The binder covers a mixed surface on its target, a PadR family transcriptional regulator from Sphingomonas. One side is helical, offering a tyrosine among polar and charged side chains. The other consists of strands bearing a tryptophan and several basic residues.

Target sequence: MSDAATARFKRGAAEALRQELRRGTLVLAALAVLREERNGTAVREALAAGGVDIEDGALYPMLRRLEEQGMLTSEWRLEGSRNKRFYILTELGASTYASLVDEWQRQTAGLQHLIRKVEP

Starting minibinder, 68 residues: PSEVRRFLERLLEEIRRNGAANTAEVRRFFAFLRRRGAADPRYRRLYDELARAFDDDEDLEELERIVQ

Folding the sequences together gives this model.
């Protein structure tokens, strides 16, 4: 395997691992911003304001899946001259969000301890 | 499919004439796509794509592209 091909493979592997890390928090962030009613564009903007950048190609499948799982509900409304779809957490979505925040806090505290132990 | 194309063409005509599609018609269209998408990933992809396009102020160029 050439040096260039090896380097390209290693960059691909590192990017894959970064994506795995990002996926672990994306759903939590989406639930967090949907504690308030938002259309899809407002969700993307709220995530971006929190430092979470998501492509539309990933955003809308995630919103559909969360609604199918009962975490979100949505409705269409004519706003001005345009129909927009507004999402918000269901009761199950809100309780799931609270549970995920608690789990994230425990996991983060544990991970921080592991990271500190390795660093000099 | 031809059913999706005809429905979407009707919605596009409403947007051009009236400035917006009828909200009940939009709701029925997405309900139809969701039902078909339960068994057919092509309808799920269309659902997601059209959800994006409608959210972007019912972008006529994007909706026309999807009809093709």
């Amino acid at each position: 395997m050439s040096d260039a091909a090896t380097a390209r493979f290693k960059r691909g592997a590192a990017e894959a691992l970064r994506q795995e890390l990002r996926r672990g928090t994306l759903v939590l962030a989406a639930l967090a911003v949907l504690r308030e009613e938002r259309n899809g564009t407002a969700v993307r903007e709220a995530l971006a304001a929190g430092g979470v950048d998501i492509e539309d190609g990933a955003l809308y499948p995630m919103l559909r899946r969360l609604e199918e799982q009962g975490m979100l509900t949505s409705e269409w409304r004519l706003e001005g001259s345009r129909n927009k779809r507004f999402y918000i957490l269901t009761e199950l979505g809100a309780s799931t969000y609270a549970s995920l925040v608690d789990e994230w806090q425990r996991q983060t505290a544990g991970l921080q301890h592991l990271i500190r132990k390795v660093e000099p | 499919p031809s059913e999706v194309r005809r429905f979407l063409e009707r919605l596009l005509e409403e947007i051009r004439r009236n400035g917006a599609a009828n909200t009940a018609e939009v709701r029925r269209f997405f309900a139809f796509l969701r039902r078909r998408g339960a068994a057919d990933p092509r309808y799920r992809r269309l659902y997601d794509e059209l959800a994006r396009a409608f959210d972007d102020d019912e972008d006529l160029e994007e909706l026309e592209r999807i009809v093709q």

The binder's helix 2 lies against target W76, while helix 3 crosses target Y60, R64 and R85. Two binder loops reach the target stretch from S81 to K84. All structures and binding effects here come from computation, not experiment.

## Mutant 1: T23L/D55E/E58A

T23L/D55E/E58A is predicted to weaken binding greatly. Binder T23, in helix 2, and E58, in a loop, both lose hydrogen bonds to target N83, although leucine adds packing against target R77 and L78. In helix 3, the longer E55 keeps hydrogen bonds to target N39 and T41, loses those to Y60 and G40, and gains one to K84. The new contacts apparently cannot repay the polar losses.

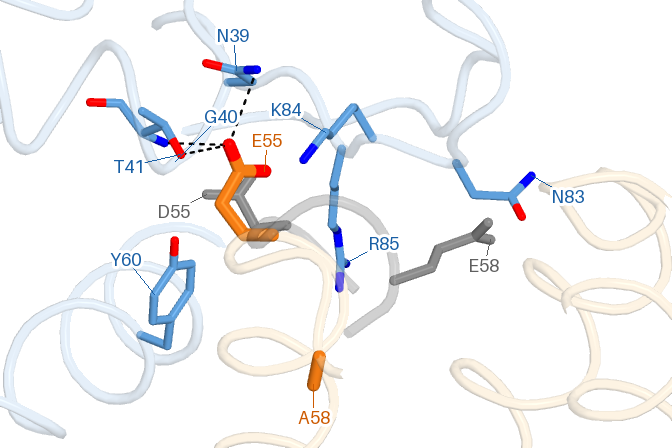
D55E/E58A near target N39, T41, Y60 and N83, with old side chains gray, new ones orange and target residues blue. Dashes in these pictures mark polar contacts in a single prediction; the text counts only contacts that most of the models share.

## Mutant 2: A51T/V67A

With A51T/V67A, predicted affinity is higher than for the starting design. In binder helix 3, A51 only grazes target Y60, whereas the larger threonine rests against both Y60 and R85. Binder position 67, in helix 4, makes no lasting target contact, so better filling at 51 is the likelier cause. Both edits carry forward.

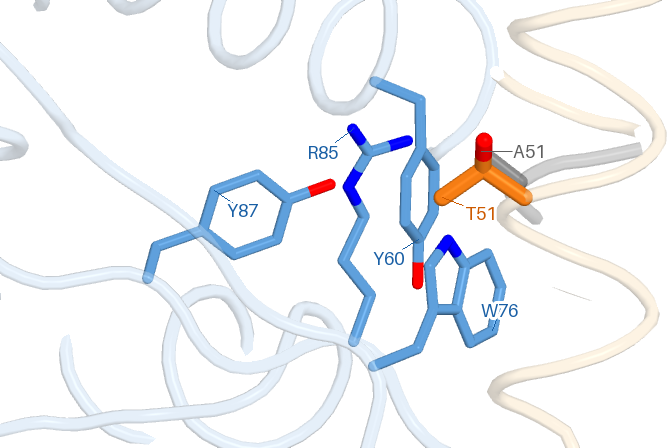
A51T among target Y60, W76, R85 and Y87.

## Mutant 3: R27Q/R44A

R27Q/R44A is predicted to be very damaging relative to the best design so far. Binder R27, in helix 2, lies against target W76 and hydrogen-bonds to its backbone; glutamine does neither. Alanine at binder 44, in helix 3, removes a positive charge near target R64, but also the packing against it. The lost contacts probably outweigh any relief from repulsion.

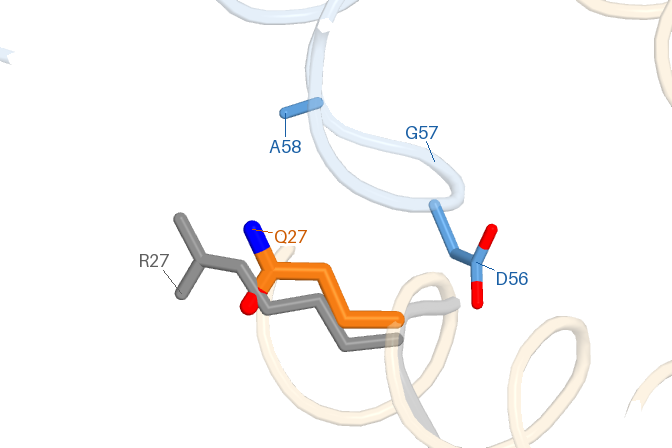
R27Q near target D56 and A58, with the old binder laid onto the new pose.

## Mutant 4: R44A/E58A

R44A/E58A is far less likely to bind, by the model. Alanines replace side chains that touch target R64 and R82 and hydrogen-bond to N83. Shortening both may loosen two separate parts of the interface, but the mutant cannot be placed reliably, so its contacts are unknown.

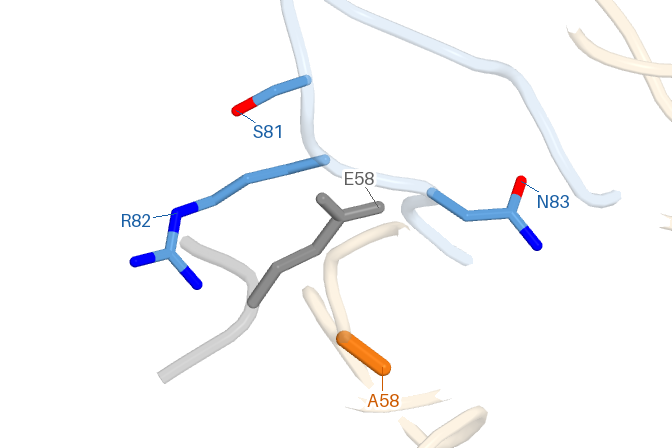
E58A beside target S81, R82 and N83.

## Mutant 5: G19A/R44K/D55L

Predicted affinity is much lower for G19A/R44K/D55L, and no dependable binding geometry emerges. Leucine cannot reproduce the side-chain hydrogen bonds from binder D55 to target N39, T41 and Y60, making it a plausible culprit. Lysine preserves the charge at binder 44, while alanine may restrict the loop where binder G19 hydrogen-bonds to target R82.

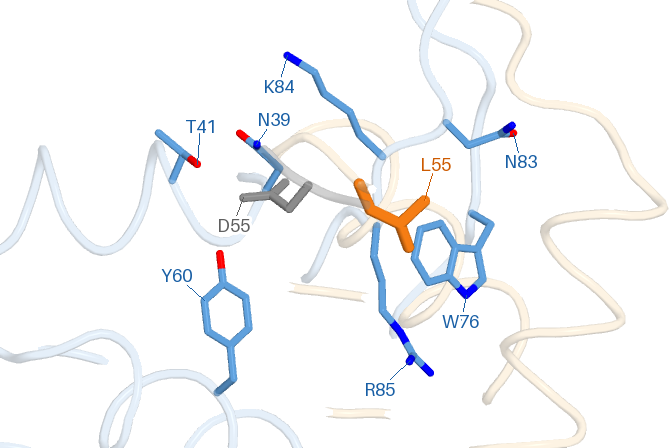
D55L, overlaid on the earlier pose, near target N39, T41 and Y60.

## Mutant 6: R27P/T51V/F54A

R27P/T51V/F54A is predicted to weaken binding severely. Binder R27 and F54 both lean on target W76, and both are cut short; proline may also distort helix 2. Valine keeps the shape of binder T51 without its hydroxyl. The mutant's placement is too uncertain to show which contacts survive.

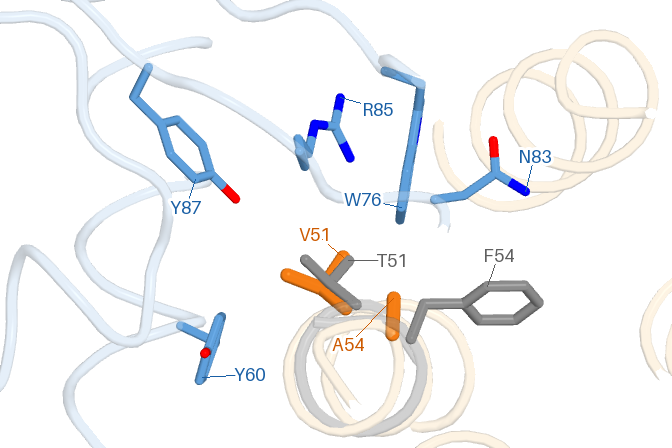
T51V/F54A, overlaid on the earlier pose, among target Y60, W76 and R85.

## Mutant 7: E3R/T51V/E58A

By the model, E3R/T51V/E58A is much less likely to bind, and it has no trustworthy pose. Binder E3, in helix 1, lies outside the interface, but E58A again removes a hydrogen-bonding partner of target N83. Those two edits also make the binder more positive, which may suit this basic surface poorly. Valine's effect beside target Y60 and R85 cannot be separated out.

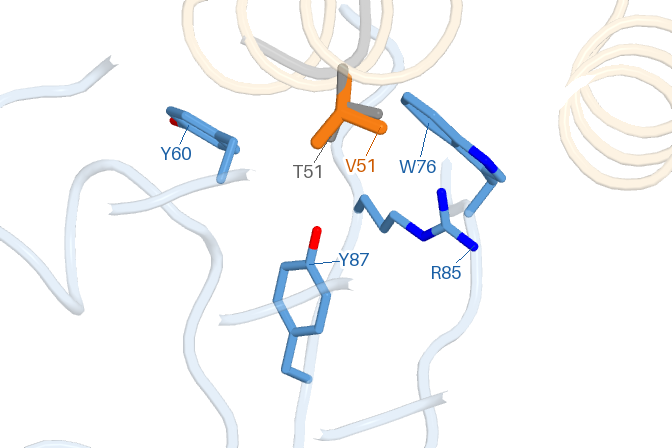
T51V, overlaid on the earlier pose, beside target Y60, W76 and R85.

## Mutant 8: G19S/R27I/Y47L

G19S/R27I/Y47L is predicted to be highly damaging. Binder Y47, in helix 3, lies against target R64 and R85 and hydrogen-bonds to R85; leucine scarcely reaches R64. Binder I27 still touches target W76 but cannot bond to its backbone. The loop backbone at binder 19 switches from target R82 to N83, and binder A21 loses its own bond there. Hydrophobic side chains seem poor substitutes for these polar links.

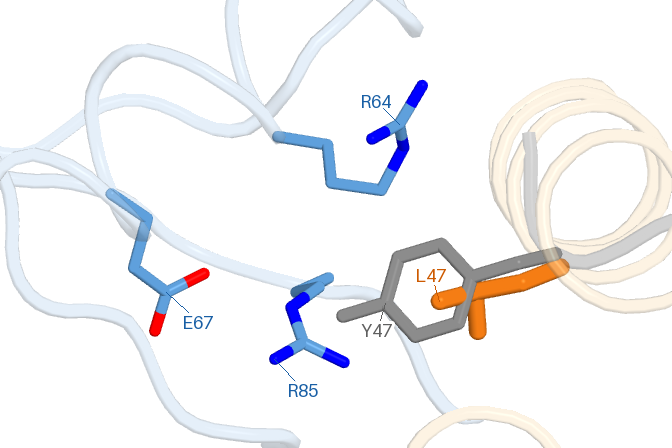
Y47L near target R64, E67 and R85.

## Mutant 9: D48N/R52Y/F54K

For D48N/R52Y/F54K, all in helix 3, predicted affinity falls sharply. Neutral asparagine cannot keep the salt bridge from binder D48 to target R64, and lysine replaces an aromatic partner of target W76 with a positive charge. Tyrosine brings a rigid ring where binder R52 meets target D56 and Y60. Any of these could contribute, and the new arrangement is unresolved.

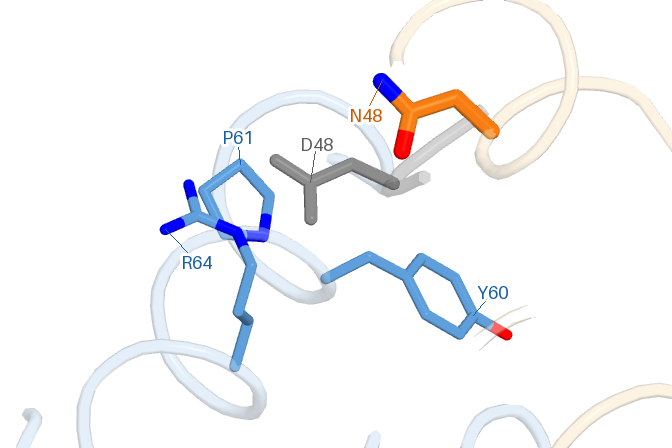
D48N, overlaid on the earlier pose, beside target Y60, P61 and R64.

## Mutant 10: T23L/R52A

T23L/R52A is predicted to weaken binding substantially, leaving no convincing pose. Leucine lacks the hydroxyl that binder T23 offers target N83, and alanine removes most of a side chain touching target D56 and Y60. These contacts alone do not explain so large a drop.

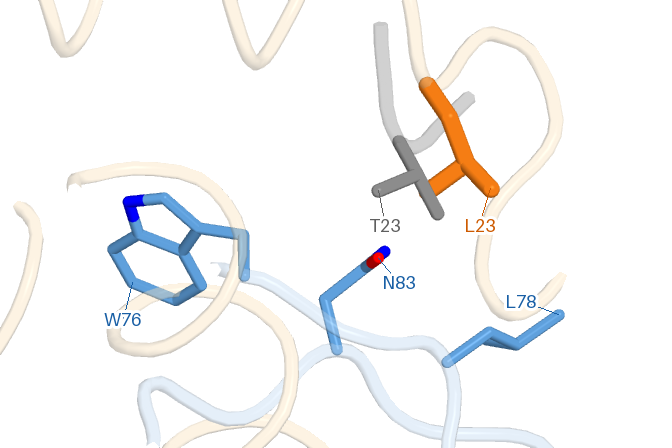
T23L, overlaid on the earlier pose, near target W76, L78 and N83.

## Mutant 11: A20E/F54H

A20E/F54H makes binding far less likely, by the model. A larger, charged residue replaces binder A20 in the loop against target S81, and a smaller, more polar ring replaces binder F54 against target W76. Crowding or poorer hydrophobic packing could be responsible, though the modelled complex is too doubtful to tell.

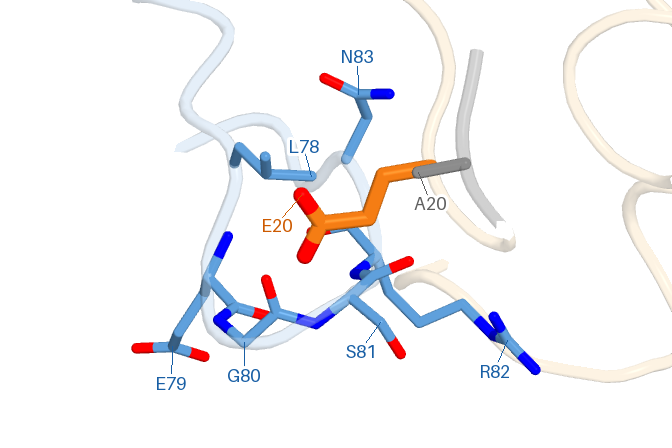
A20E, overlaid on the earlier pose, beside target L78 through N83.

## Mutant 12: Y47E/R52A/D57G

Y47E/R52A/D57G is predicted to be advantageous. Binder E47 keeps contact with target R64 and forms a salt bridge with R85, a plausible benefit of placing an acid near two arginines. Binder A52 still touches target Y60. In the loop, G57 keeps the backbone hydrogen bond to target R82 while giving up the salt bridge to K84.

Elsewhere, binder R34 gains a salt bridge to target E67 and contact with E68, and binder T51 reaches target W76. No single edit can be credited, and all three enter the best design so far.

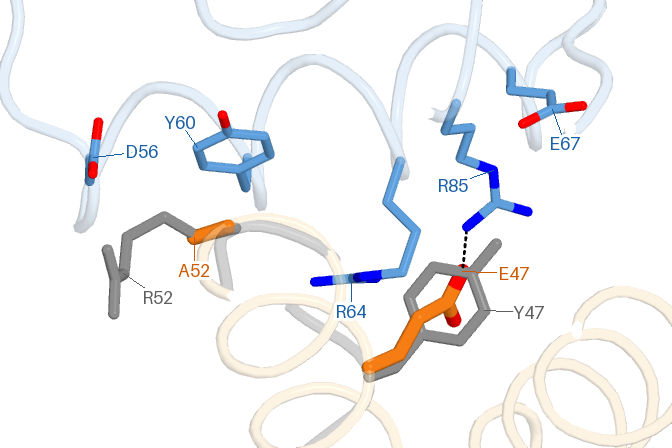
Y47E/R52A among target D56, Y60, R64 and R85.

## Mutant 13: F30L/G57D

Predicted affinity is lower with F30L/G57D. Leucine in helix 2 still meets target W76, and the restored aspartate adds packing against target R82. However, binder R27 loses its hydrogen bond to target W76, T51 loses contact with that tryptophan, and R34 leaves target E68. Phenylalanine may support the surrounding packing, or glycine may let the loop settle better.

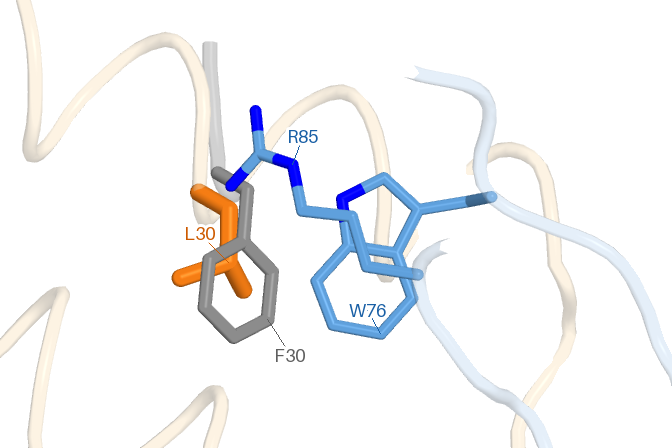
F30L beside target W76 and R85.

## Mutant 14: R34F/R44N/F54H

R34F/R44N/F54H is predicted to be severely damaging, with the binder's position left uncertain. Removing the two arginines should ease repulsion from target R85 and R64, but it sacrifices the salt bridge from helix 2 to target E67. Histidine again makes a partner of target W76 more polar. Together, these costs appear to dominate.

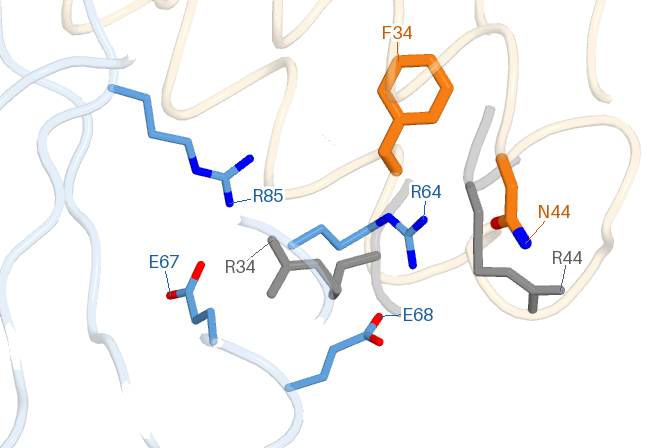
R34F/R44N, overlaid on the earlier pose, near target R64, E67, E68 and R85.

## Mutant 15: A20P/T23L

A20P/T23L is predicted to be tolerated, with no clear gain. Proline settles against target L78 and S81, which binder A20 now only brushes. Leucine trades the hydrogen bond to target N83 for contact with R77, while staying on W76. Added packing may offset the lost bond, so the effect of T23L seems to depend on its surroundings. Neither edit is kept.

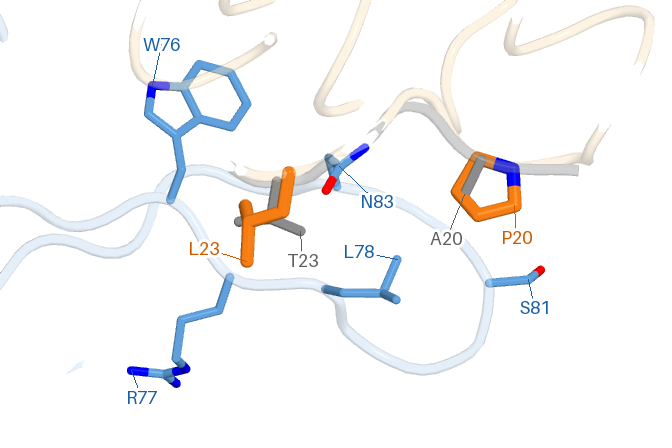
A20P/T23L among target W76, R77, L78, S81 and N83.

## Mutant 16: A20P/T23L/R36A

A20P/T23L/R36A leaves predicted affinity about level with the best design so far. Binder P20 touches target S81, and L23 again meets target W76 and R77 without bonding to N83. Binder position 36, in helix 2, has no stable target contact as either residue, consistent with R36A making little difference. These edits are not retained.

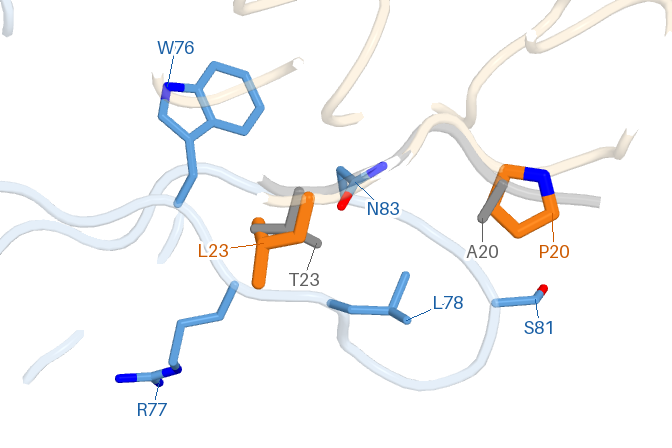
A20P/T23L in this mutant, beside target W76, R77, S81 and N83.

## What the target wants

The best design overall is mutant 12, carrying Y47E/A51T/R52A/D57G/V67A relative to the start.

Final sequence: PSEVRRFLERLLEEIRRNGAANTAEVRRFFAFLRRRGAADPRYRRLEDELTAAFDDGEDLEELERIAQ

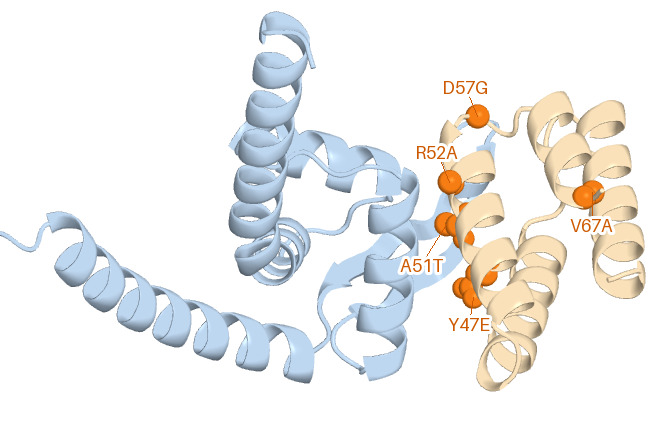
The final complex, with the target pale blue, the binder pale orange and side chains that differ from the start as orange spheres.

The predictions favor surrounding target W76 with binder T23, V26, R27, F30, T51 and F54. Hydrophobic aromatic rings appear to suit 30 and 54, threonine fills the space at 51, and arginine at 27 adds a hydrogen bond to the target backbone and a salt bridge to target E75.

Around this core, they favor complementary polar groups: binder E47 with target R85, binder D48 with target R64, and binder R34 with target E67. Binder D55 hydrogen-bonds to target N39, G40 and Y60, and binder E58 to target N83. Small residues suffice at binder 52 and 57 alongside E47.

The models disfavor combinations that thin the packing around target W76, neutralize binder D48, D55 or E58, or replace binder R44, despite its like-charged neighbor. Because every mutant combines edits, these preferences for individual positions remain inferences.